Scientist: How does a nanobody grip a site where acidic and basic side chains crowd beside hydrophobic ones? The target is a 4'-phosphopantetheinyl transferase domain-containing protein from Streptomycetaceae.

Target: MAGLALAGPTGAVLAAAGDVRELLTRTELDRAGALRSAADRDDFLAAHALVRLCAGRLLGRPAQSLTVVQSCGSCERPHGRPRLVEAPATAVSLAHARGWVAAAAADGPVGVDVEAVDGTDVDWRTAEAVCTGKELAALRSDTHPRRAFLRQWVRKESLVKVGAGTLDEPARLDVPVYGQEPPRWHGWRLLDWGCAQAVGCVAAREEMRLRLLG

Starting binder: AVQLQASGGGFVQPGGSLRLSCAASGFRFYSYKMGWFRQAPGKEREFVSAIRKSDGYTYYADSVKGRFTISRDNSKNTVYLQMNSLRAEDTATYYCAAGIPLGGLAPKNFVYWGQGTQVTVSS

The predicted pose of the binder on its target:
């Protein structure tokens, strides 16, 4: 299996994970404790548990046997990506947003992102900073422009996570317009997913399978 | 309309503490990295600290590491800066800002800026 992605509501993931204090490292628990909102803490805990569930399923190992670490050599770099101590050749990625979490594991570079869909308004100042002219034109003509924007956003975010884009010039990430162009960008495959409440993307070189929990 | 309302500044003696707050409205706060910058008279605006949206990872300028702590509360759309062991060189106007998560920590990568709050460290 080249790769697996899992996504779902935070509550469903926490229920599936059992006692997250038994899964997560002290460092992860301390980072969760630094978040002031209970909802943010639950999202963080669920995402970090889900990456172990995802990698465990891919590797045929219990989630409890996997240790996730993150390191960053520079505050201006995209690094700080999660890694597995016990399986360093397996790449992992995780994301969370407002009650939704996603994780991916693969034999090669992988990036995942998720955003909650709430409301209909587009933040046009942000869209103009992030999107190319072609993408903006597609947004302005779309019947659901907030969802269309979030589709582009999660694609770009997933690509930045695999190191395929630049941190300083997001408008130079001329990713294909969702629903109008093939979901590939310079040899990366883009696996889009969503439901009424969330949209997400997985960027990978190879084919990925995705399962929604809950 | 987008607003970033910074508060909590004031006068404090060297070695003292202040806690800055920045209440946000008019945009999807949880989707942004949040940051603090500062500007002293006659100097350029400089990076102080930032916190990522996705995992709460924090960044600090070398001059404030170990003394300042950034945190965020997405349920209140608020970012905080706890400033301990304050020094005279920390005197500045402190600005909160919202940045796109794809960009770096330079000011050009922050799309929304607050009006600022004055911090003065003096005997």
């Amino acid at each position: 299996m080249a790769g697996l992605a899992l996504a779902g509501p935070t509550g469903a993931v926490l229920a599936a994970a059992g006692d997250v204090r038994e899964l997560l490292t002290r460092t992860e628990l301390d980072r969760a404790g630094a978040l002031r909102s209970a909802a943010d803490r639950d999202d963080f805990l669920a995402a970090h548990a889900l990456v172990r569930l995802c990698a465990g399923r891919l590797l045929g190992r219990p989630a409890q046997s996997l240790t996730v670490v993150q390191s960053c050599g520079s505050c201006e770099r995209p690094h700080g990506r999660p890694r597995l101590v016990e399986a360093p050749a397996t790449a992992v990625s995780l994301a969370h947003a407002r009650g939704w979490v996603a994780a991916a594991a693969a034999d090669g570079p992988v990036g995942v992102d998720v955003e909650a869909v709430d409301g209909t308004d587009v933040d046009w100042r942000t869209a103009e900073a992030v999107c190319t002219g072609k993408e903006l034109a597609a947004l302005r003509s779309d019947t659901h422009p907030r969802r269309a924007f979030l589709r582009q956003w999660v694609r770009k975010e997933s690509l930045v996570k695999v190191g395929a884009g630049t941190l300083d010039e997001p408008a130079r990430l001329d990713v294909p317009v969702y629903g109008q162009e093939p979901p590939r960008w310079h040899g990366w495959r883009l696996l889009d997913w969503g439901c009424a409440q969330a949209v997400g993307c997985v960027a990978a070189r190879e084919e990925m399978r995705l399962r929604l929990l809950g | 309309a987008v607003q970033l309302q910074a508060s909590g500044g004031g006068f404090v003696q060297p070695g003292g503490s202040l806690r800055l707050s920045c209440a946000a409205s008019g945009f999807r706060f949880y989707s942004y990295k949040m940051g603090w910058f500062r500007q002293a008279p006659g100097k350029e605006r400089e990076f102080v600290s930032a916190i990522r949206k996705s995992d709460g990872y924090t960044y600090y300028a070398d001059s404030v590491k170990g003394r300042f702590t950034i945190s965020r509360d997405n349920s209140k759309n608020t970012v905080y800066l706890q400033m301990n062991s304050l020094r005279a060189e920390d005197t500045a106007t402190y600005y909160c800002a919202a940045g796109i998560p794809l960009g770096g920590l330079a000011p050009k990568n922050f799309v929304y800026w607050g009006q600022g709050t004055q911090v003065t460290v003096s005997s």

Colleague: It has to pair charges while covering greasy surface. The structures and binding effects here are all predictions, so experiments might disagree. Numbering is sequential along each chain, with no antibody scheme.

Scientist: Would R28K+I100Y be worth keeping in the binder?

Colleague: No, predicted binding declines. In CDR1, Lys28 loses arginine's salt bridges to target Glu115 and Asp118. In CDR3, Tyr100 trades target Val130 and Pro170 for Ala129. The pose shifts, and either change could be responsible.

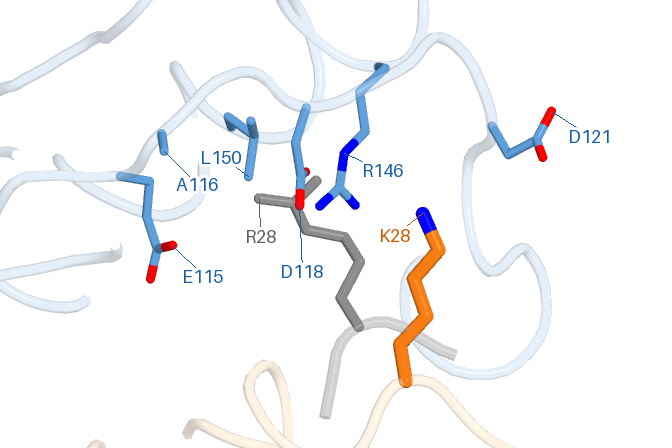
R28K near target Glu115 and Asp118, with the old side chain gray, the new orange and target residues blue. Dashes in these pictures mark polar contacts in a single prediction; the description keeps to bonds found in a majority of the models.

Scientist: Is binding preserved in the S54N+I100Y variant?

Colleague: Essentially, yes, in the prediction. Asn54 in CDR2 rests against target His96, replacing a backbone hydrogen bond, while Tyr100 meets target Val130, Trp153 and Leu167. The start remains the running best.

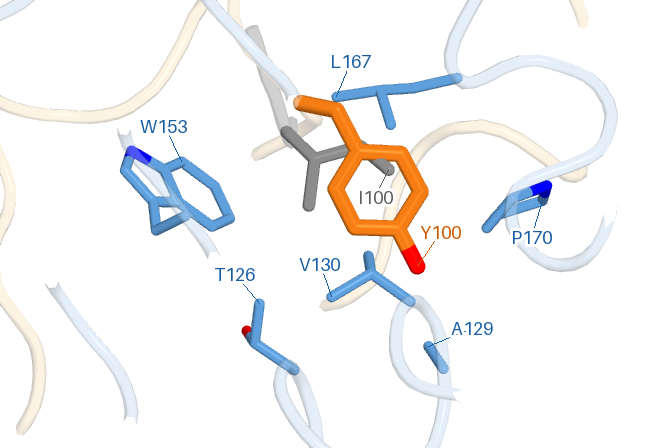
I100Y beside target Val130, Trp153 and Leu167.

Scientist: Would K53Y+L105M be a step backward?

Colleague: More like standing still, as modelled, so neither is kept. Tyr53 gives up a salt bridge to target Glu115 but lies against Asp40, His96 and Ala97 in a shifted pose, perhaps an even trade. Binder position 105 has no stable partner either way.

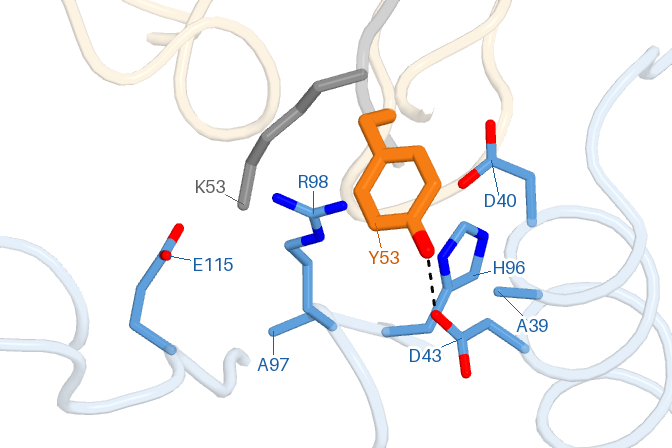
K53Y among target Asp40, His96 and Glu115.

Scientist: What is the expected effect of N109D+Y112S?

Colleague: It is expected to diminish binding sharply, leaving no reliable pose. Asn109 hydrogen-bonds to target Asp168, which aspartate might repel. Serine lacks the ring that Tyr112 lays against target Asp123 and Arg125.

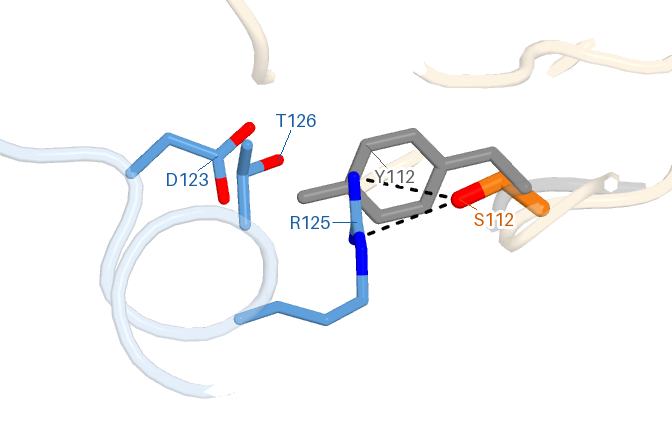
Y112S near target Asp123 and Arg125.

Scientist: What does S31R+N109K do to the strength of the complex?

Colleague: It is predicted to weaken it. Arg31 replaces a hydrogen bond to target Glu115 with salt bridges to Glu115 and Asp118, but approaches Arg146, whose like charge may offset them. Lys109 still bonds to target Asp168, now at its backbone.

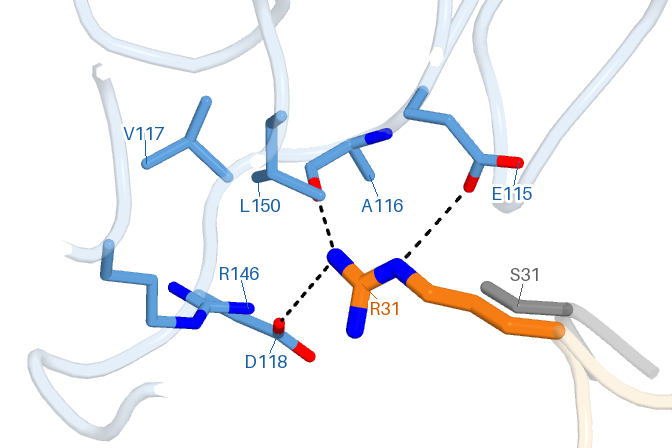
S31R near target Glu115, Asp118 and Arg146.

Scientist: Is Y30F+Y57R worth adopting?

Colleague: No, computed binding declines. Without the hydroxyl, Phe30 keeps target Arg98 but loses Ala97. Arg57 gains a backbone partner in target Gly80, where tyrosine has no lasting contact. Neither change is isolated.

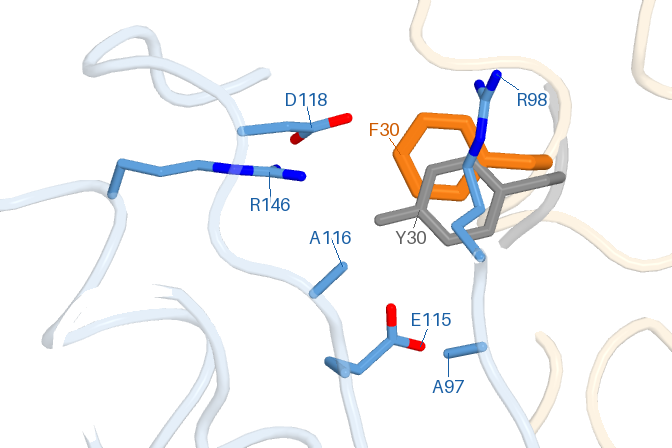
Y30F beside target Ala97 and Arg98.

Scientist: Does binding survive Y30E+Y32N+D55E+I100Y?

Colleague: No, it is predicted to fall steeply, with no trustworthy pose. Several contacts are at stake together: Tyr30 on target Arg98, Tyr32's hydrogen bonds to target Asp123 and Thr126, Asp55's salt bridge to target Arg31, and Ile100 on target Val130.

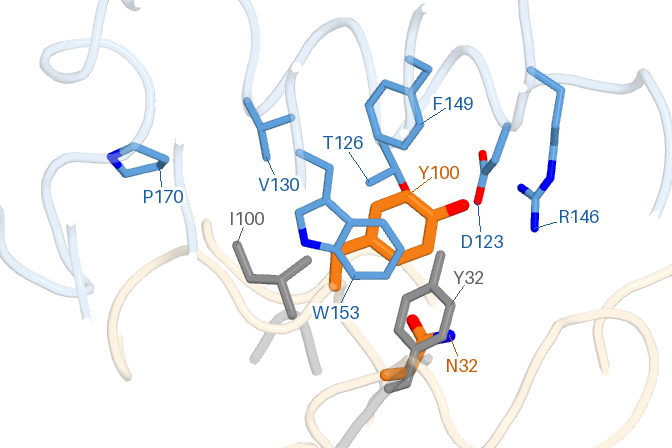
I100Y and Y32N near target Asp123, Thr126 and Val130.

Scientist: Would Y30L+G56K set the binder back?

Colleague: Yes, modelled binding worsens greatly, and placement becomes uncertain. Leucine may cover target Ala97 and Arg98 less well than a flat ring. Binder Gly56 has no firm contact, but its loop may need glycine's flexibility.

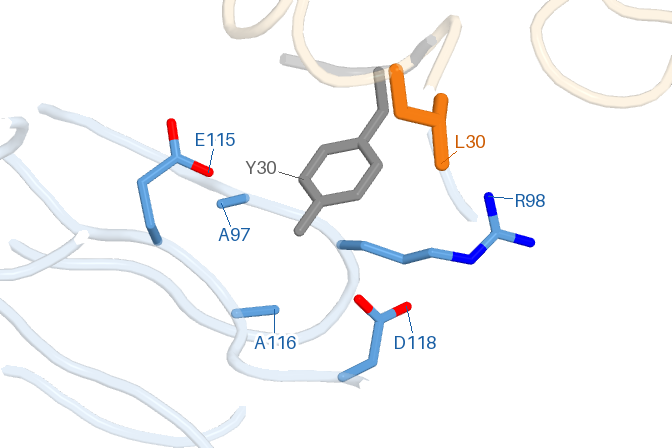
Y30L beside target Ala97 and Arg98.

Scientist: What should I expect from V111Q+Y112E?

Colleague: Weaker predicted binding. Glu112 forms a salt bridge with target Arg125 but loses tyrosine's hydrogen bond and packing with target Asp123, and the pose moves. Gln111 loses valine's glancing contacts. The new charge pair apparently cannot compensate.

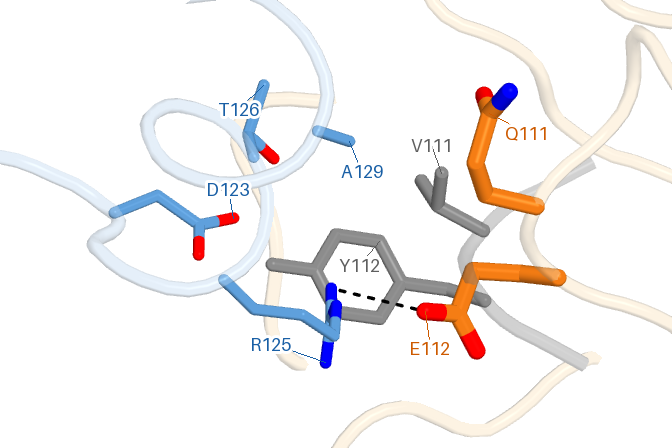
Y112E and V111Q near target Asp123 and Arg125.

Scientist: How does R28T+L102F affect the complex's strength?

Colleague: Nothing notable is predicted, so the start stays. Thr28 loses the salt bridges to target Glu115 and Asp118. Phe102 extends leucine's contacts with target Glu157 and Val160 to Val130, Trp153, Lys156 and Pro170. Loss and gain may cancel.

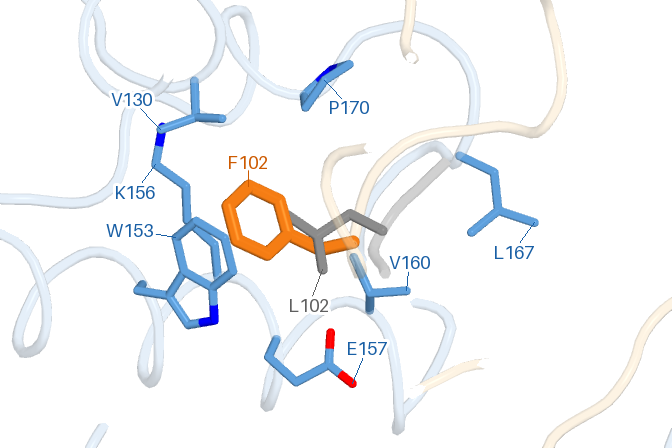
L102F among target Val130, Trp153 and Val160.

Scientist: Would R28K+S31N+S54N+A106K be worth keeping?

Colleague: Yes, predicted binding improves, and all four enter the running best. Asn54 both hydrogen-bonds to the backbone of target His96 and packs against that residue. Lys28 gives up salt bridges but lies along target Asp118 and Arg146. Asn31 loses serine's bond to target Glu115, and Lys106 only grazes target Asp168. Closer packing may help, but no single change can be credited.

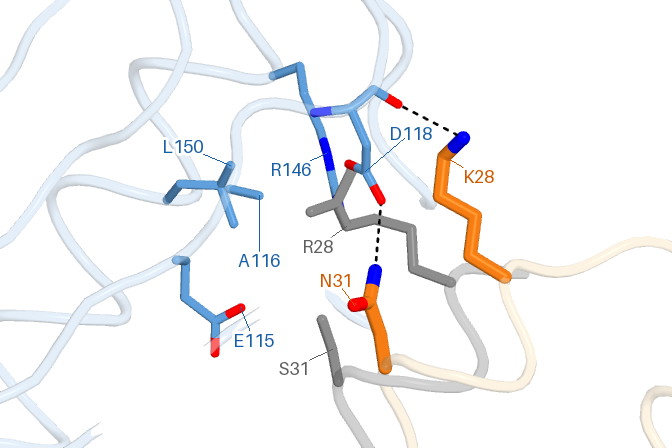
R28K and S31N near target Glu115, Asp118 and Arg146.

Scientist: Is binding preserved on adding Y30E+G56V?

Colleague: No, computed binding is much reduced, with no dependable pose. Glutamate removes the ring from target Arg98 and brings acid near Asp118. Valine might crowd the spot where Gly56 brushes target Leu35.

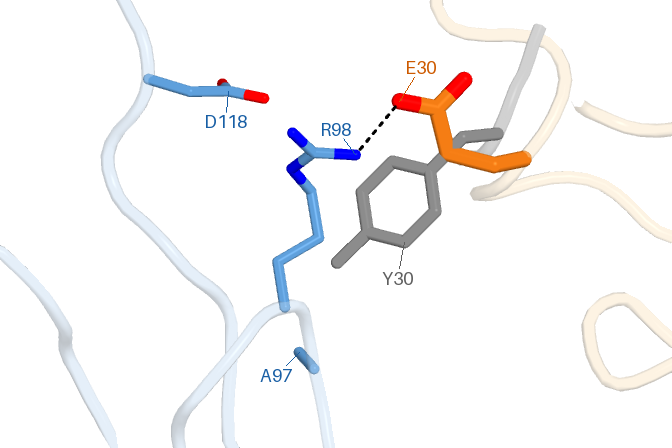
Y30E near target Arg98 and Asp118.

Scientist: Is K28N+N54S a step backward?

Colleague: Yes, predicted binding worsens. Asn28 hydrogen-bonds to target Asp118 but loses lysine's packing, and Ser54 only skims target His96. Both shorter side chains may simply cover too little.

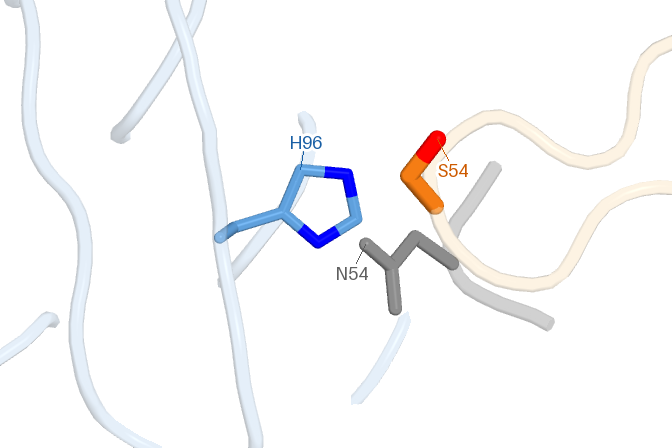
N54S beside target His96.

Scientist: Briefly, what is expected of R52H+V111Q?

Colleague: It is expected to diminish binding. His52 removes a like charge near target Arg31 and meets Pro78 and His79. However, Gln111 loses its light contacts, and binder Ile100 comes off target Ala129 and Val130, which may outweigh that relief.

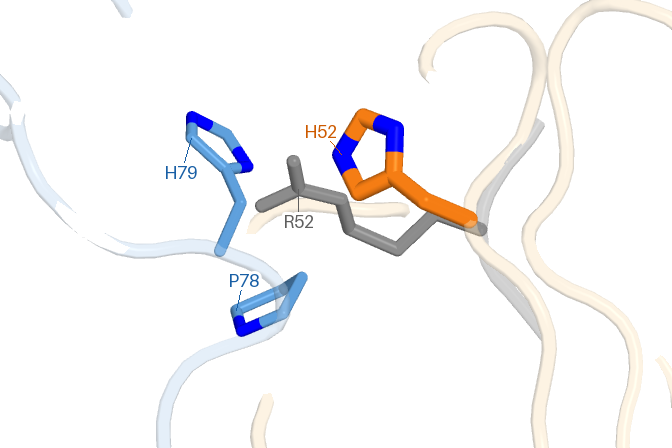
R52H beside target Pro78 and His79.

Scientist: What does Y30T+G103M do to the complex?

Colleague: It weakens it greatly in the prediction, and no clear pose emerges. Threonine removes the ring from target Arg98, while methionine adds bulk where Gly103 grazes target Leu167. Either could be the cause.

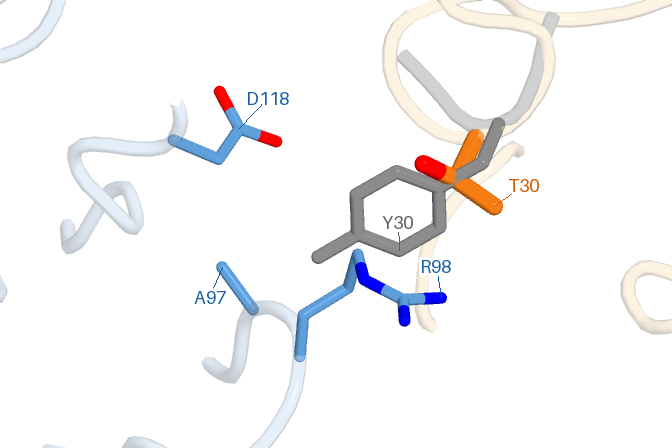
Y30T beside target Ala97 and Arg98.

Scientist: If L102W+G103A were adopted, would it earn its place?

Colleague: Yes, modelled binding improves, and both carry forward. Leucine here touches target Lys156, Glu157 and Pro170. Trp102 spans target Val130, Trp153, Lys156, Glu157 and Val160, and hydrogen-bonds to the backbone of Ala171. An indole offers both a broad face and a donor, which plausibly suits this pocket. Ala103 adds a methyl against target Ala171.

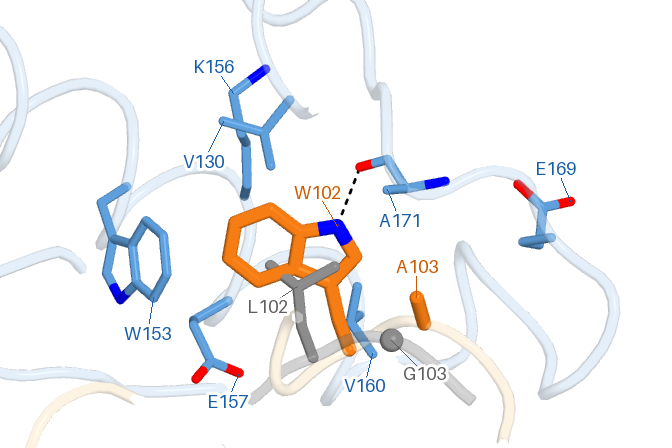
L102W and G103A among target Trp153, Val160 and Ala171.

Scientist: Is binding preserved with Y57G+A103V?

Colleague: Preserved and improved, the prediction says, so both stay. Gly57 drops tyrosine's contacts with target Cys72 and His79, while Val103 remains on target Ala171. Elsewhere, binder Asn31 gains hydrogen bonds to target Glu115 and Arg146, and binder Tyr112 loses target Asp123. These contacts don't clearly explain the gain.

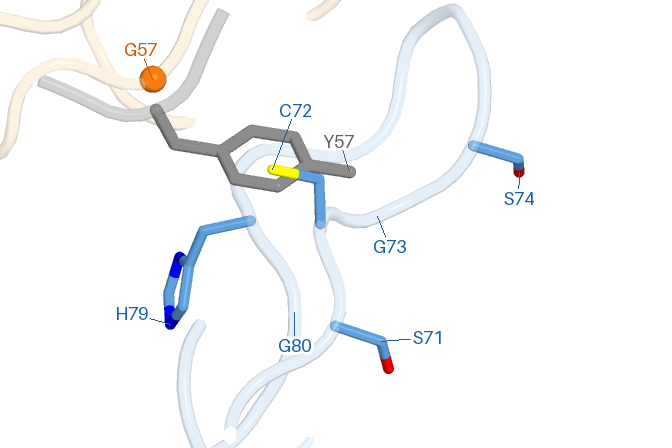
Y57G near target Cys72 and His79.

Scientist: Which design is best overall?

Colleague: That last variant, with R28K+S31N+S54N+Y57G+L102W+G103V+A106K. It is predicted to bind far better than the start, with a confidently modelled interface.

Its sequence: AVQLQASGGGFVQPGGSLRLSCAASGFKFYNYKMGWFRQAPGKEREFVSAIRKNDGGTYYADSVKGRFTISRDNSKNTVYLQMNSLRAEDTATYYCAAGIPWVGLKPKNFVYWGQGTQVTVSS

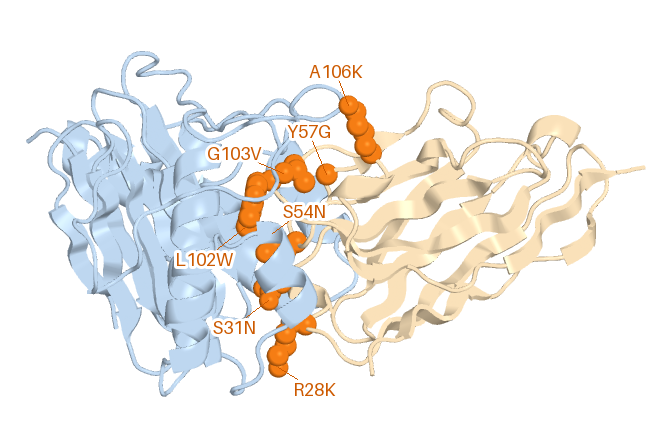
The final complex, with the target pale blue, the binder pale orange and side chains differing from the start as orange spheres.

Scientist: So what does this target want from a binder?

Colleague: The predictions favor a hydrophobic CDR3: Trp102 against target Val130, Trp153 and Val160, flanked by the binder's aliphatic Ile100 and Val103. Around it they favor hydrogen bonding, with Asn54 at target His96, Asn31 between target Glu115 and Arg146, and Tyr32 at target Asp123 and Thr126. Lys53 pairs with target Glu115 and Glu157, and Lys28 lies beside target Asp118.

They also favor keeping Tyr30 and Tyr112 against target Arg98 and Arg125, respectively. Every variant replacing either fares worse, though always alongside other changes. They discourage acid facing target Asp168, and new salt bridges that cost packing or bring like charges together.